Mutations in a minibinder against a bacterial TfoX N-terminal domain protein

The target is a bacterial protein containing a TfoX N-terminal domain. Its site is a methionine-rich patch of beta strands, bordered by loops and helices that carry both hydrophobic and charged side chains.

Target sequence: MAHDARAAERVRRILSIQKNVVERKMIGGLSFMVDGHMCCGVTGTALMVRVGAEALERALAEPHVRPMAFAGKQLAGFICVDPEGYRSDAALAGWVKQGIDFVSTLEAKKPVRAR

The binder is a helical, 94-residue minibinder that meets the site mainly through helices 2, 3 and 6.

Starting sequence: SEEEENRLTFEDIQNLSKLSDVVMRDEEGRKIFREVVDADNKRNVREAIKALRKLAIRAGLPKIAEIVYKRRGKLTTYDVKDLLVIGLMKYLAQ

A model of the two together, with the target as the first chain:
Amino acid sequence: MAHDARAAERVRRILSIQKNVVERKMIGGLSFMVDGHMCCGVTGTALMVRVGAEALERALAEPHVRPMAFAGKQLAGFICVDPEGYRSDAALAGWVKQGIDFVSTLEAKKPVRAR
Amino acid sequence: SEEEENRLTFEDIQNLSKLSDVVMRDEEGRKIFREVVDADNKRNVREAIKALRKLAIRAGLPKIAEIVYKRRGKLTTYDVKDLLVIGLMKYLAQ
């Protein structure tokens, strides 16, 4: 199993009121795109969150949070939150909101009202 | 349309996981990956795209390399990060 399906469902529920959300399944997990930008995702049991470079240090100071790193390089602006850090619905919603808040600072690729 | 023809398909997204395989299996792949990240962290989108294209070619992803090259004037460092995360998620799930 490439990602925790219950965690993904919990994120999906939080994002149900958010416009322009697209899920992208991939090998290793599930990502949630908001307005064409990666917002958050679930990989294994970890919650991936795009908090941005400015919020990174503050986010990493929280318990159960680690930098998203690969081959000795940290991807700026991304963190991973282990299950203990998003166990409650309030904690999970708080992390998802940080991803949404960051994406809202980017120029929308298409903040288009589809009718 | 032309822009829809240059979009990543579901198969392309699945194949992006080969970036993880190249980074894990050889030193040159890791070196190129670090070039992508270093350029991206410095917000040098041109260098990041050049290195990402090299990485895709090494990973056996010529379609990805072509899309990245063709769209080089439209991509930002945020697009590069999205592609890297998609390609590396397989490794992160371990």
């Amino acid at each position: 199993m490439a990602h925790d399906a219950r965690a993904a469902e919990r994120v999906r529920r939080i994002l149900s009121i958010q416009k322009n959300v697209v899920e992208r399944k991939m090998i290793g997990g599930l990502s949630f795109m908001v307005d064409g930008h990666m917002c958050c995702g679930v990989t294994g049991t970890a919650l991936m969150v795009r908090v941005g470079a400015e919020a990174l240090e503050r986010a990493l100071a929280e318990p159960h949070v680690r930098p998203m790193a690969f081959a000795g390089k940290q991807l700026a602006g991304f963190i991973c939150v282990d299950p203990e850090g998003y166990r409650s619905d309030a904690a999970l919603a708080g992390w998802v909101k940080q991803g949404i808040d960051f994406v809202s600072t980017l120029e929308a690729k298409k903040p288009v009202r589809a009718r | 349309s032309e822009e829809e023809e240059n979009r990543l398909t579901f198969e392309d997204i699945q194949n992006l996981s080969k970036l993880s395989d190249v980074v894990m299996r050889d030193e040159e792949g890791r070196k190129i990956f670090r070039e992508v990240v270093d350029a991206d962290n410095k917000r040098n989108v041109r260098e990041a795209i050049k290195a990402l294209r090299k990485l895709a070619i090494r990973a056996g992803l010529p379609k990805i390399a072509e899309i990245v090259y063709k769209r080089r004037g439209k991509l930002t460092t945020y697009d590069v990060k999205d592609l890297l995360v998609i390609g590396l998620m397989k490794y992160l799930a371990q």

All structures and binding effects described here are predicted by computation, and none is measured. Each mutant is made from, and compared with, the best design so far, called the parent. Mutations always refer to the binder.

1. Next to the parent, the L84H+L92S mutant is predicted to bind far worse. In the parent's helix 6, Leu84 grazes target Leu75 and Leu92 rests on target Met68. The mutant has no reliable pose, plausibly because polar side chains suit these greasy neighbours poorly. The starting design remains the parent.

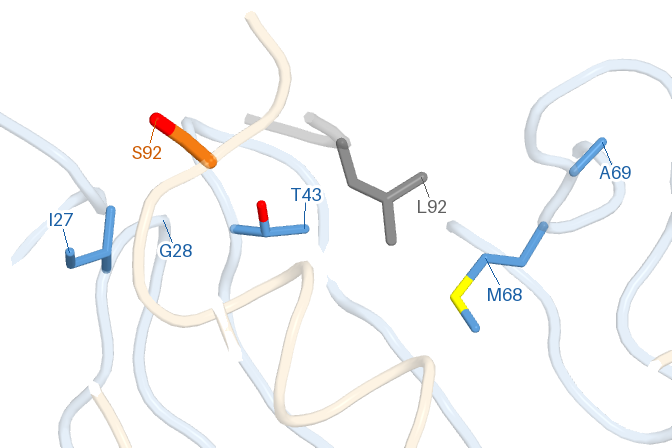
L92S overlaid on the parent's pose, with the old side chain gray, the new one orange, and target residues including Thr43 and Met68 blue. Here and below, any dashes link polar atoms that lie close in one sampled model; the discussion ignores those that don't recur across predictions.

2. The predicted consequence of I86L+M89F is much stronger binding. On helix 6, residue 86 keeps target Met26 and trades Met38 for Met33. Binder Phe89 retains the methionine's contacts and adds target Leu30, Ser31, Met38 and Gly41. Better packing against the strands is a likely reason, though this pair alone cannot show which mutation matters. The mutant becomes the parent.

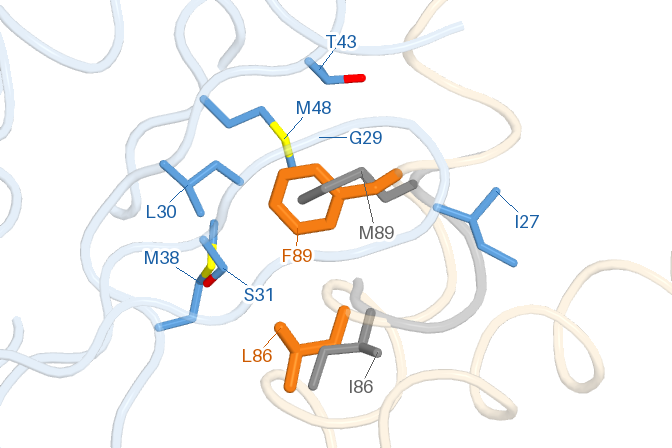
I86L+M89F with target Leu30, Ser31, Met38 and Met48.

3. The computed change in binding for R34K+F89S is a large decrease. Lys34 on helix 3 still touches target Lys73 but lacks arginine's hydrogen bond to the Ala71 backbone. Binder Ser89 reaches only target Met26 and Gly28, probably leaving the hydrophobic space beside Met48 unfilled.

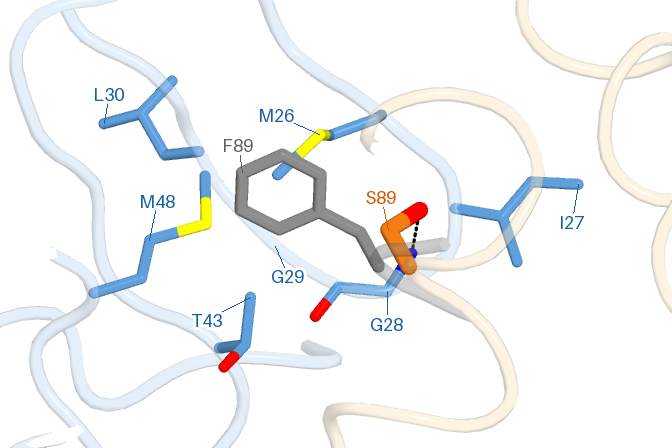
F89S with target Met26, Gly28 and Met48.

4. After G73D+F89M, modelled binding stays about level. Residue 73 on helix 5 makes no lasting contact in either form. Binder Met89 touches fewer residues than phenylalanine but still spans target Met26 and Met48, while binder Leu86 picks up target Met38. This suggests that mutant 2 owes more to Leu86 than to the aromatic ring. The parent is kept.

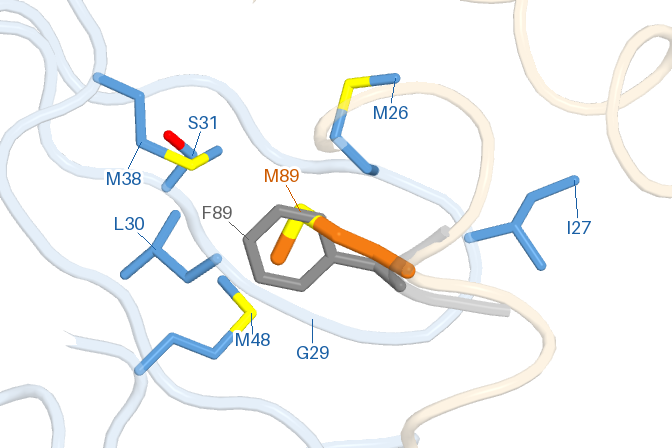
F89M with target Met26, Leu30 and Met48.

5. Compared with the parent, M24F+D38Y is expected to bind far worse. It replaces Met24 on helix 2, which leans on target Phe70, and Asp38 on helix 3, which forms a salt bridge with target Lys73. No dependable pose emerges, so crowding by the new rings is only a possible explanation.

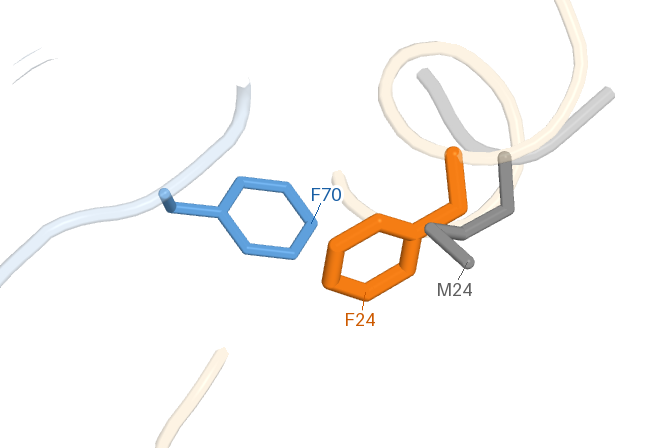
M24F overlaid on the parent's pose, beside target Phe70.

6. N41L+L92T results in greatly weakened predicted binding. Asn41 on helix 3 hydrogen-bonds to the backbone of target Gln74 and Ala76, which a leucine side chain cannot do. Binder Leu92 lies against target Met48 and Met68, where threonine offers less hydrophobic reach. Either loss could explain why the mutant cannot be placed with confidence.

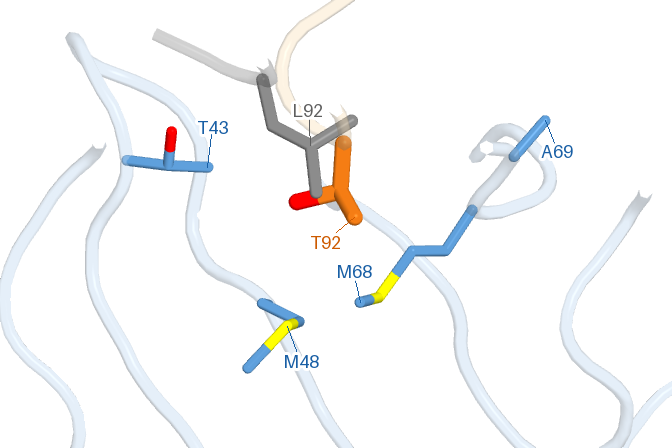
L92T with target Thr43, Met48 and Met68.

7. For V37W+L92W, the predicted effect on binding is a steep decline. Trp37 on helix 3 keeps valine's contacts with target Lys73 and Leu75 and adds Phe78, while binder Trp92 keeps target Met68 but swaps Met48 for Thr43. Binder Phe33 and Arg34 lose contacts with target Ala71, suggesting that the added bulk disturbs the fit against that loop.

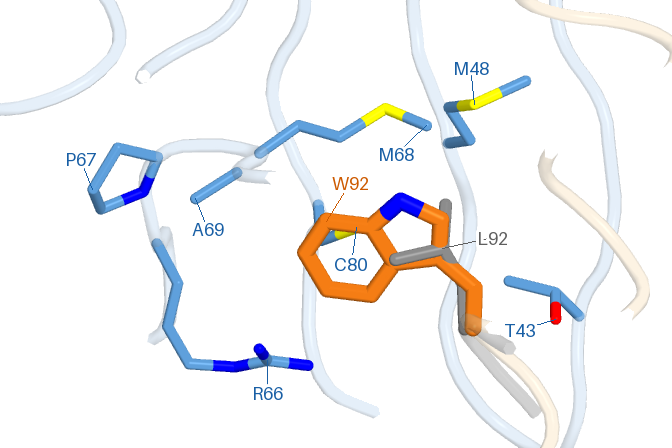
L92W with target Thr43, Met48 and Met68.

8. With Q14W+R30S, modelled binding moves sharply downward. Gln14 on helix 2 and Arg30 on helix 3 hydrogen-bond to the target backbone at Lys25 and Ala71, respectively. The tryptophan instead lies on target Ile27, and the serine has no stable partner. The binder shifts and helix 2 loses its contacts with target Phe70, so those bonds may help position it.

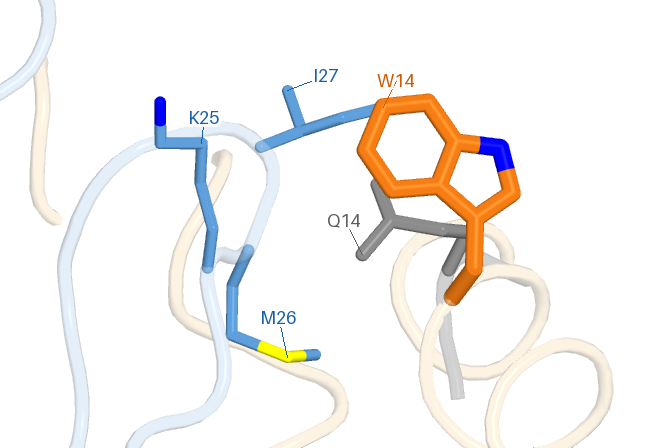
Q14W with target Lys25, Met26 and Ile27.

9. Against the parent, N41M+V85L is predicted to bind much more weakly, with no trustworthy pose. Methionine cannot reproduce the hydrogen bonds of binder Asn41. Val85 on helix 6 nestles among target Met38, Met68 and Phe78, where the longer leucine may fit poorly despite its similar chemistry.

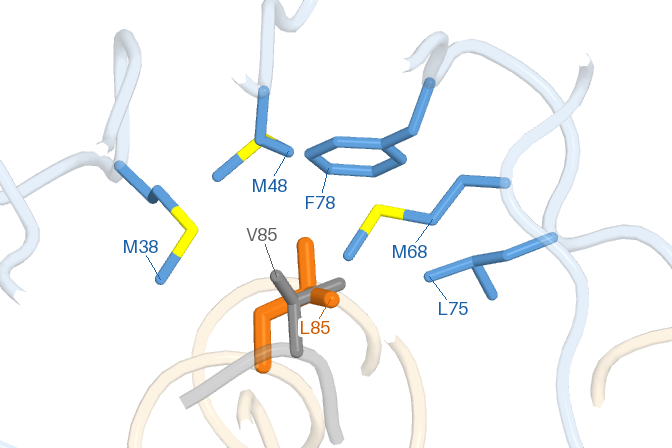
V85L with target Met38, Met68 and Phe78.

10. The computed consequence of N41T+Y91L is much weaker binding. Binder Thr41 makes none of asparagine's bonds to the target loop. Residue 91 on helix 6 leaves target Phe70 for Met33, but the whole binder sits differently, so the new contact probably reflects that rearrangement.

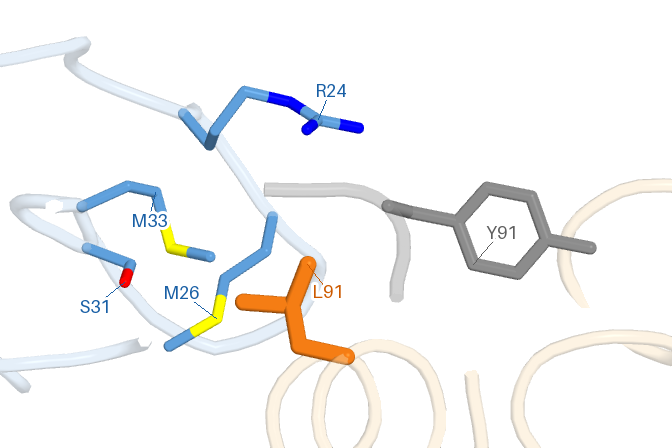
Y91L with the parent overlaid on the mutant's pose, near target Met26 and Met33.

11. The expected change in binding for Y78H+V85N is a large decrease. In this parent, Tyr78 on helix 6 touches target Met33, and binder Val85 sits in the hydrophobic middle of the site. The mutant's placement is uncertain, but burying an amide in place of valine is likely to be costly.

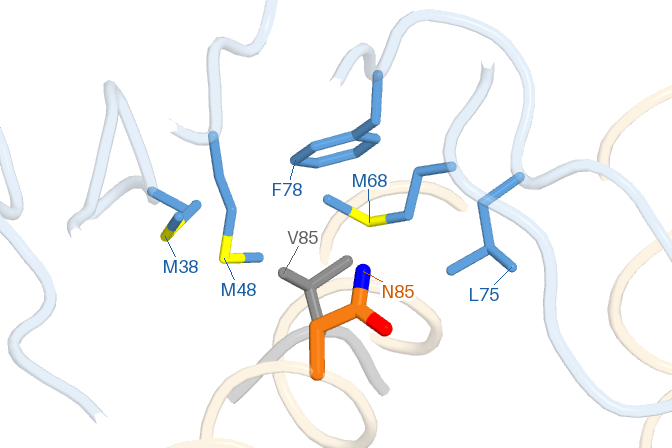
V85N overlaid on the parent's pose, among target Met38, Met68 and Phe78.

12. After F33V+F89M, predicted binding moves upward. Val33 on helix 3 keeps target Phe70 and gives up Ala71, while binder Met89 again covers target Met26 and Met48. Target Phe70 exchanges its helix 2 partners for binder Val37 and Leu84. Since F89M changes little in mutant 4, the smaller residue 33 is the likelier cause, perhaps by letting that ring settle differently. Both mutations carry forward.

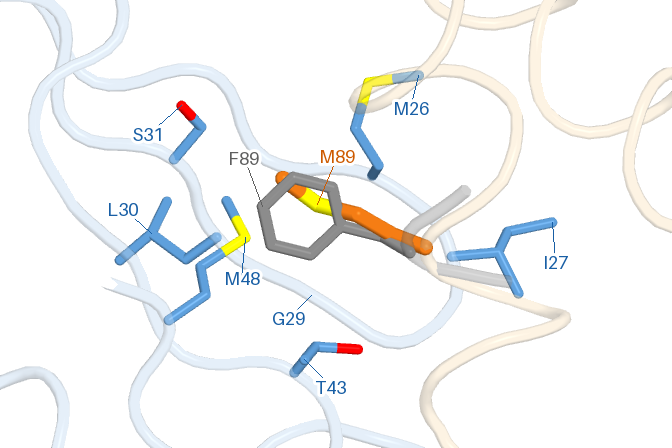
F89M with target Met26, Ser31, Thr43 and Met48.

13. Next to the new parent, V37R+L75F is modelled as binding far worse, and no pose is well supported. Binder Val37 touches target Phe70, Lys73 and Leu75, whereas the binder's own Leu75, in a loop, has no regular target contact. Arginine plausibly crowds the valine's niche and brings positive charge close to the lysine.

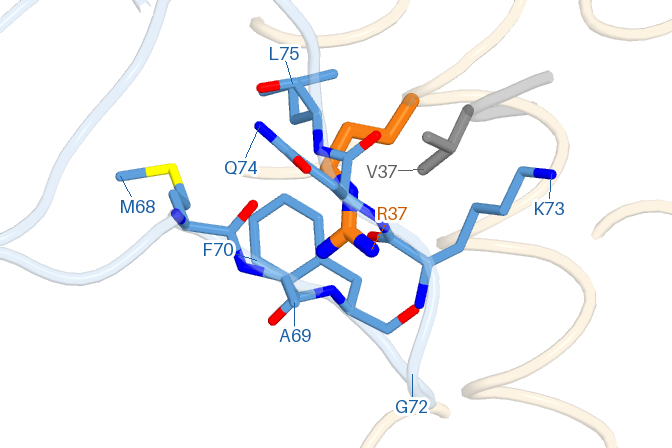
V37R overlaid on the parent's pose, with target Phe70, Lys73 and Leu75.

14. R34G+L92A leads to greatly reduced predicted binding. Glycine removes binder Arg34's hydrogen bond to target Ala71 and may loosen helix 3. Alanine is probably too short to cover target Met68 and Phe70 as binder Leu92 does. With no reliable pose, both explanations remain tentative.

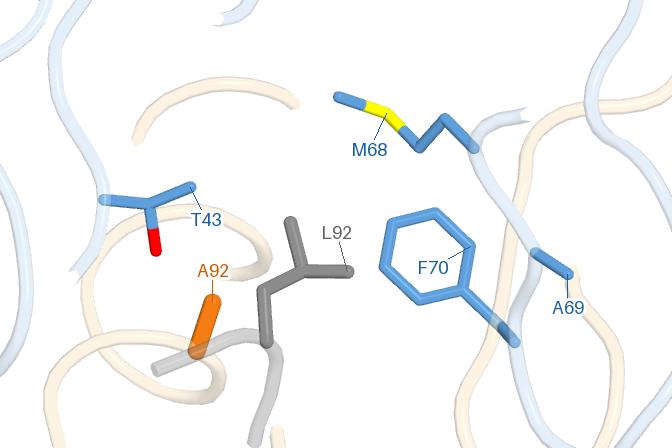
L92A overlaid on the parent's pose, with target Met68 and Phe70.

15. For L16F+K74G, the computed effect on binding is a large drop. Leu16 on helix 2 only brushes target Met26, and Lys74 on helix 5 makes no persistent contact. The mutant has no convincing placement, and these contacts do not explain why.

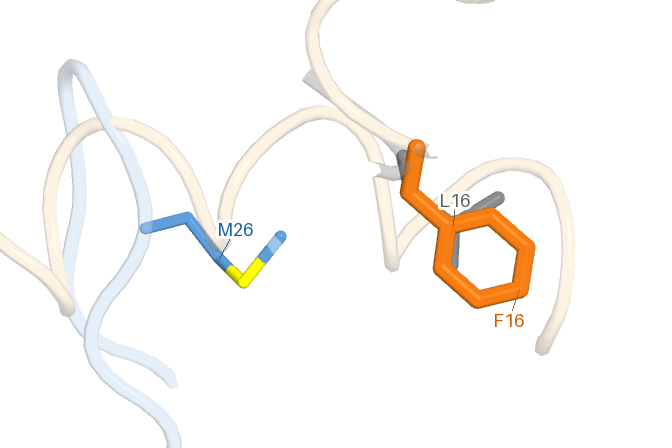
L16F overlaid on the parent's pose, beside target Met26.

16. With F10E+D40I, modelled binding rises. On helix 2, Glu10 forms a salt bridge with target Arg24, against which phenylalanine simply rests. On helix 3, Ile40 packs against target Leu75, which aspartate hardly reaches. Each new side chain appears to match its neighbour's chemistry, though their contributions cannot be separated. This mutant becomes the parent.

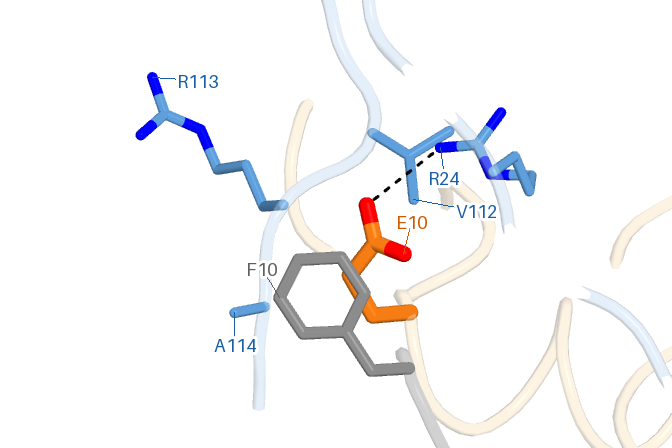
F10E with target Arg24, Val112 and Arg113.

17. The L8F+Y78L mutant is predicted to bind about as well as the parent. Binder loop residue 8 goes from no stable contact to skimming target Ala114 and Arg115. Binder Leu78 keeps target Leu106 but loses tyrosine's contacts with Arg50 and Phe102, suggesting that the ring is dispensable. Neither mutation is kept.

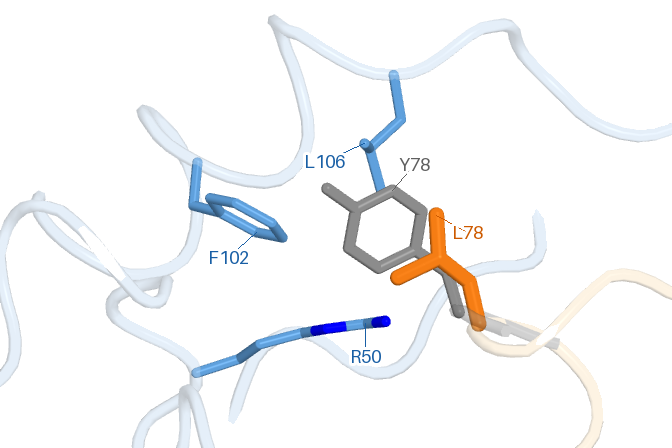
Y78L with target Arg50, Phe102 and Leu106.

18. The expected consequence of R30I+L88F is much weaker binding. Binder residue 30 loses target Ala71, and residue 88 on helix 6 moves from target Phe70 to Met26 as the binder adopts a different pose. Both mutants that replace Arg30 reposition the binder, hinting at an anchoring role, although the larger Phe88 could also be responsible here.

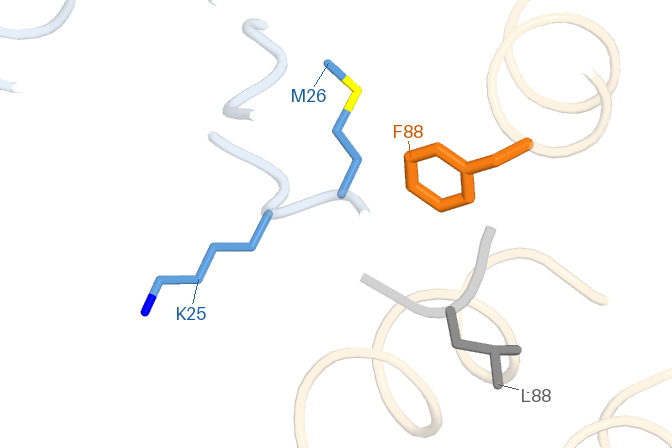
L88F with the parent overlaid on the mutant's pose, near target Lys25 and Met26.

19. For D38G+A93L, the predicted change in binding is essentially none. Binder Gly38 gives up the salt bridge to target Lys73. Leu93 on helix 6 stays on target Gly28 but loses alanine's backbone hydrogen bond to Thr43. These bonds may matter little, or be offset by new packing such as binder Met89 on target Gly28. The parent stands.

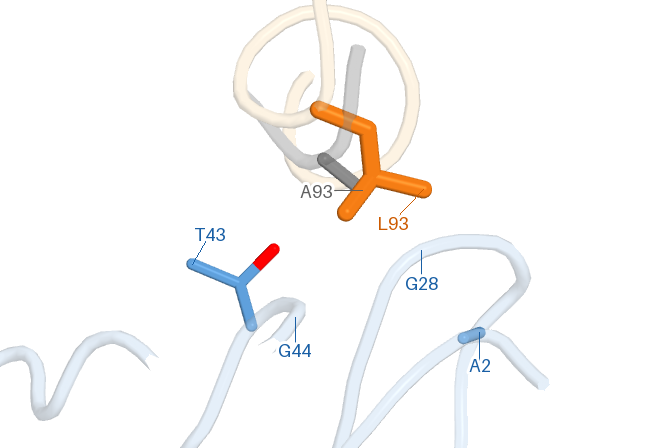
A93L with target Gly28, Thr43 and Gly44.

The best design overall is mutant 16, which differs from the start by F10E+F33V+D40I+I86L. It is predicted to bind far better than the start, with a confidently modelled interface.

Final sequence: SEEEENRLTEEDIQNLSKLSDVVMRDEEGRKIVREVVDAINKRNVREAIKALRKLAIRAGLPKIAEIVYKRRGKLTTYDVKDLLVLGLMKYLAQ

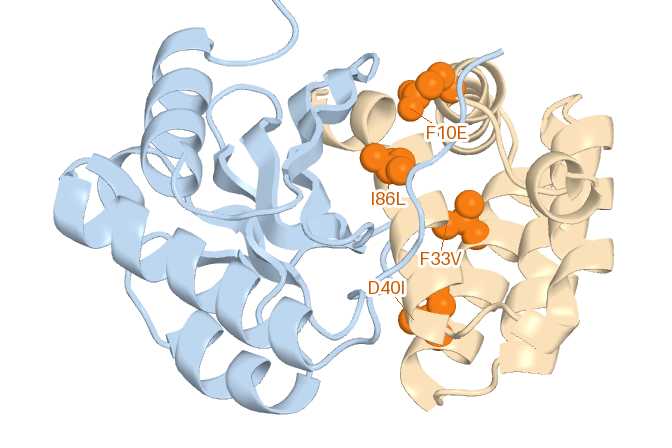
The final complex, with the target pale blue, the binder pale orange, and side chains that differ from the start as orange spheres.

The predictions favor a hydrophobic face on binder helix 6, fitted closely to the target's methionines and Phe70. That means valine at 85, leucine at 86, 88 and 92, tyrosine at 91, and either methionine or phenylalanine at 89. On helix 3 they favor aliphatic side chains, with Val33, Val37 and Ile40 against the target loop bearing Phe70 and Leu75.

Around this core, they favor polar side chains with specific partners: binder Gln14, Arg34 and Asn41 bonding to the target backbone, binder Arg30 beside target Ala71, and binder Glu10 opposite target Arg24. Binder positions 8, 38, 73, 78 and 93 each tolerate at least one substitution.

Because the mutations come in pairs, warnings about single positions are inferences. Within that limit, the predictions favor avoiding polar or very small residues at binder positions 85, 89 and 92, extra bulk at 37, 85, 88 and 92, and replacements for Arg30 or Asn41 that give up their hold on the target loop.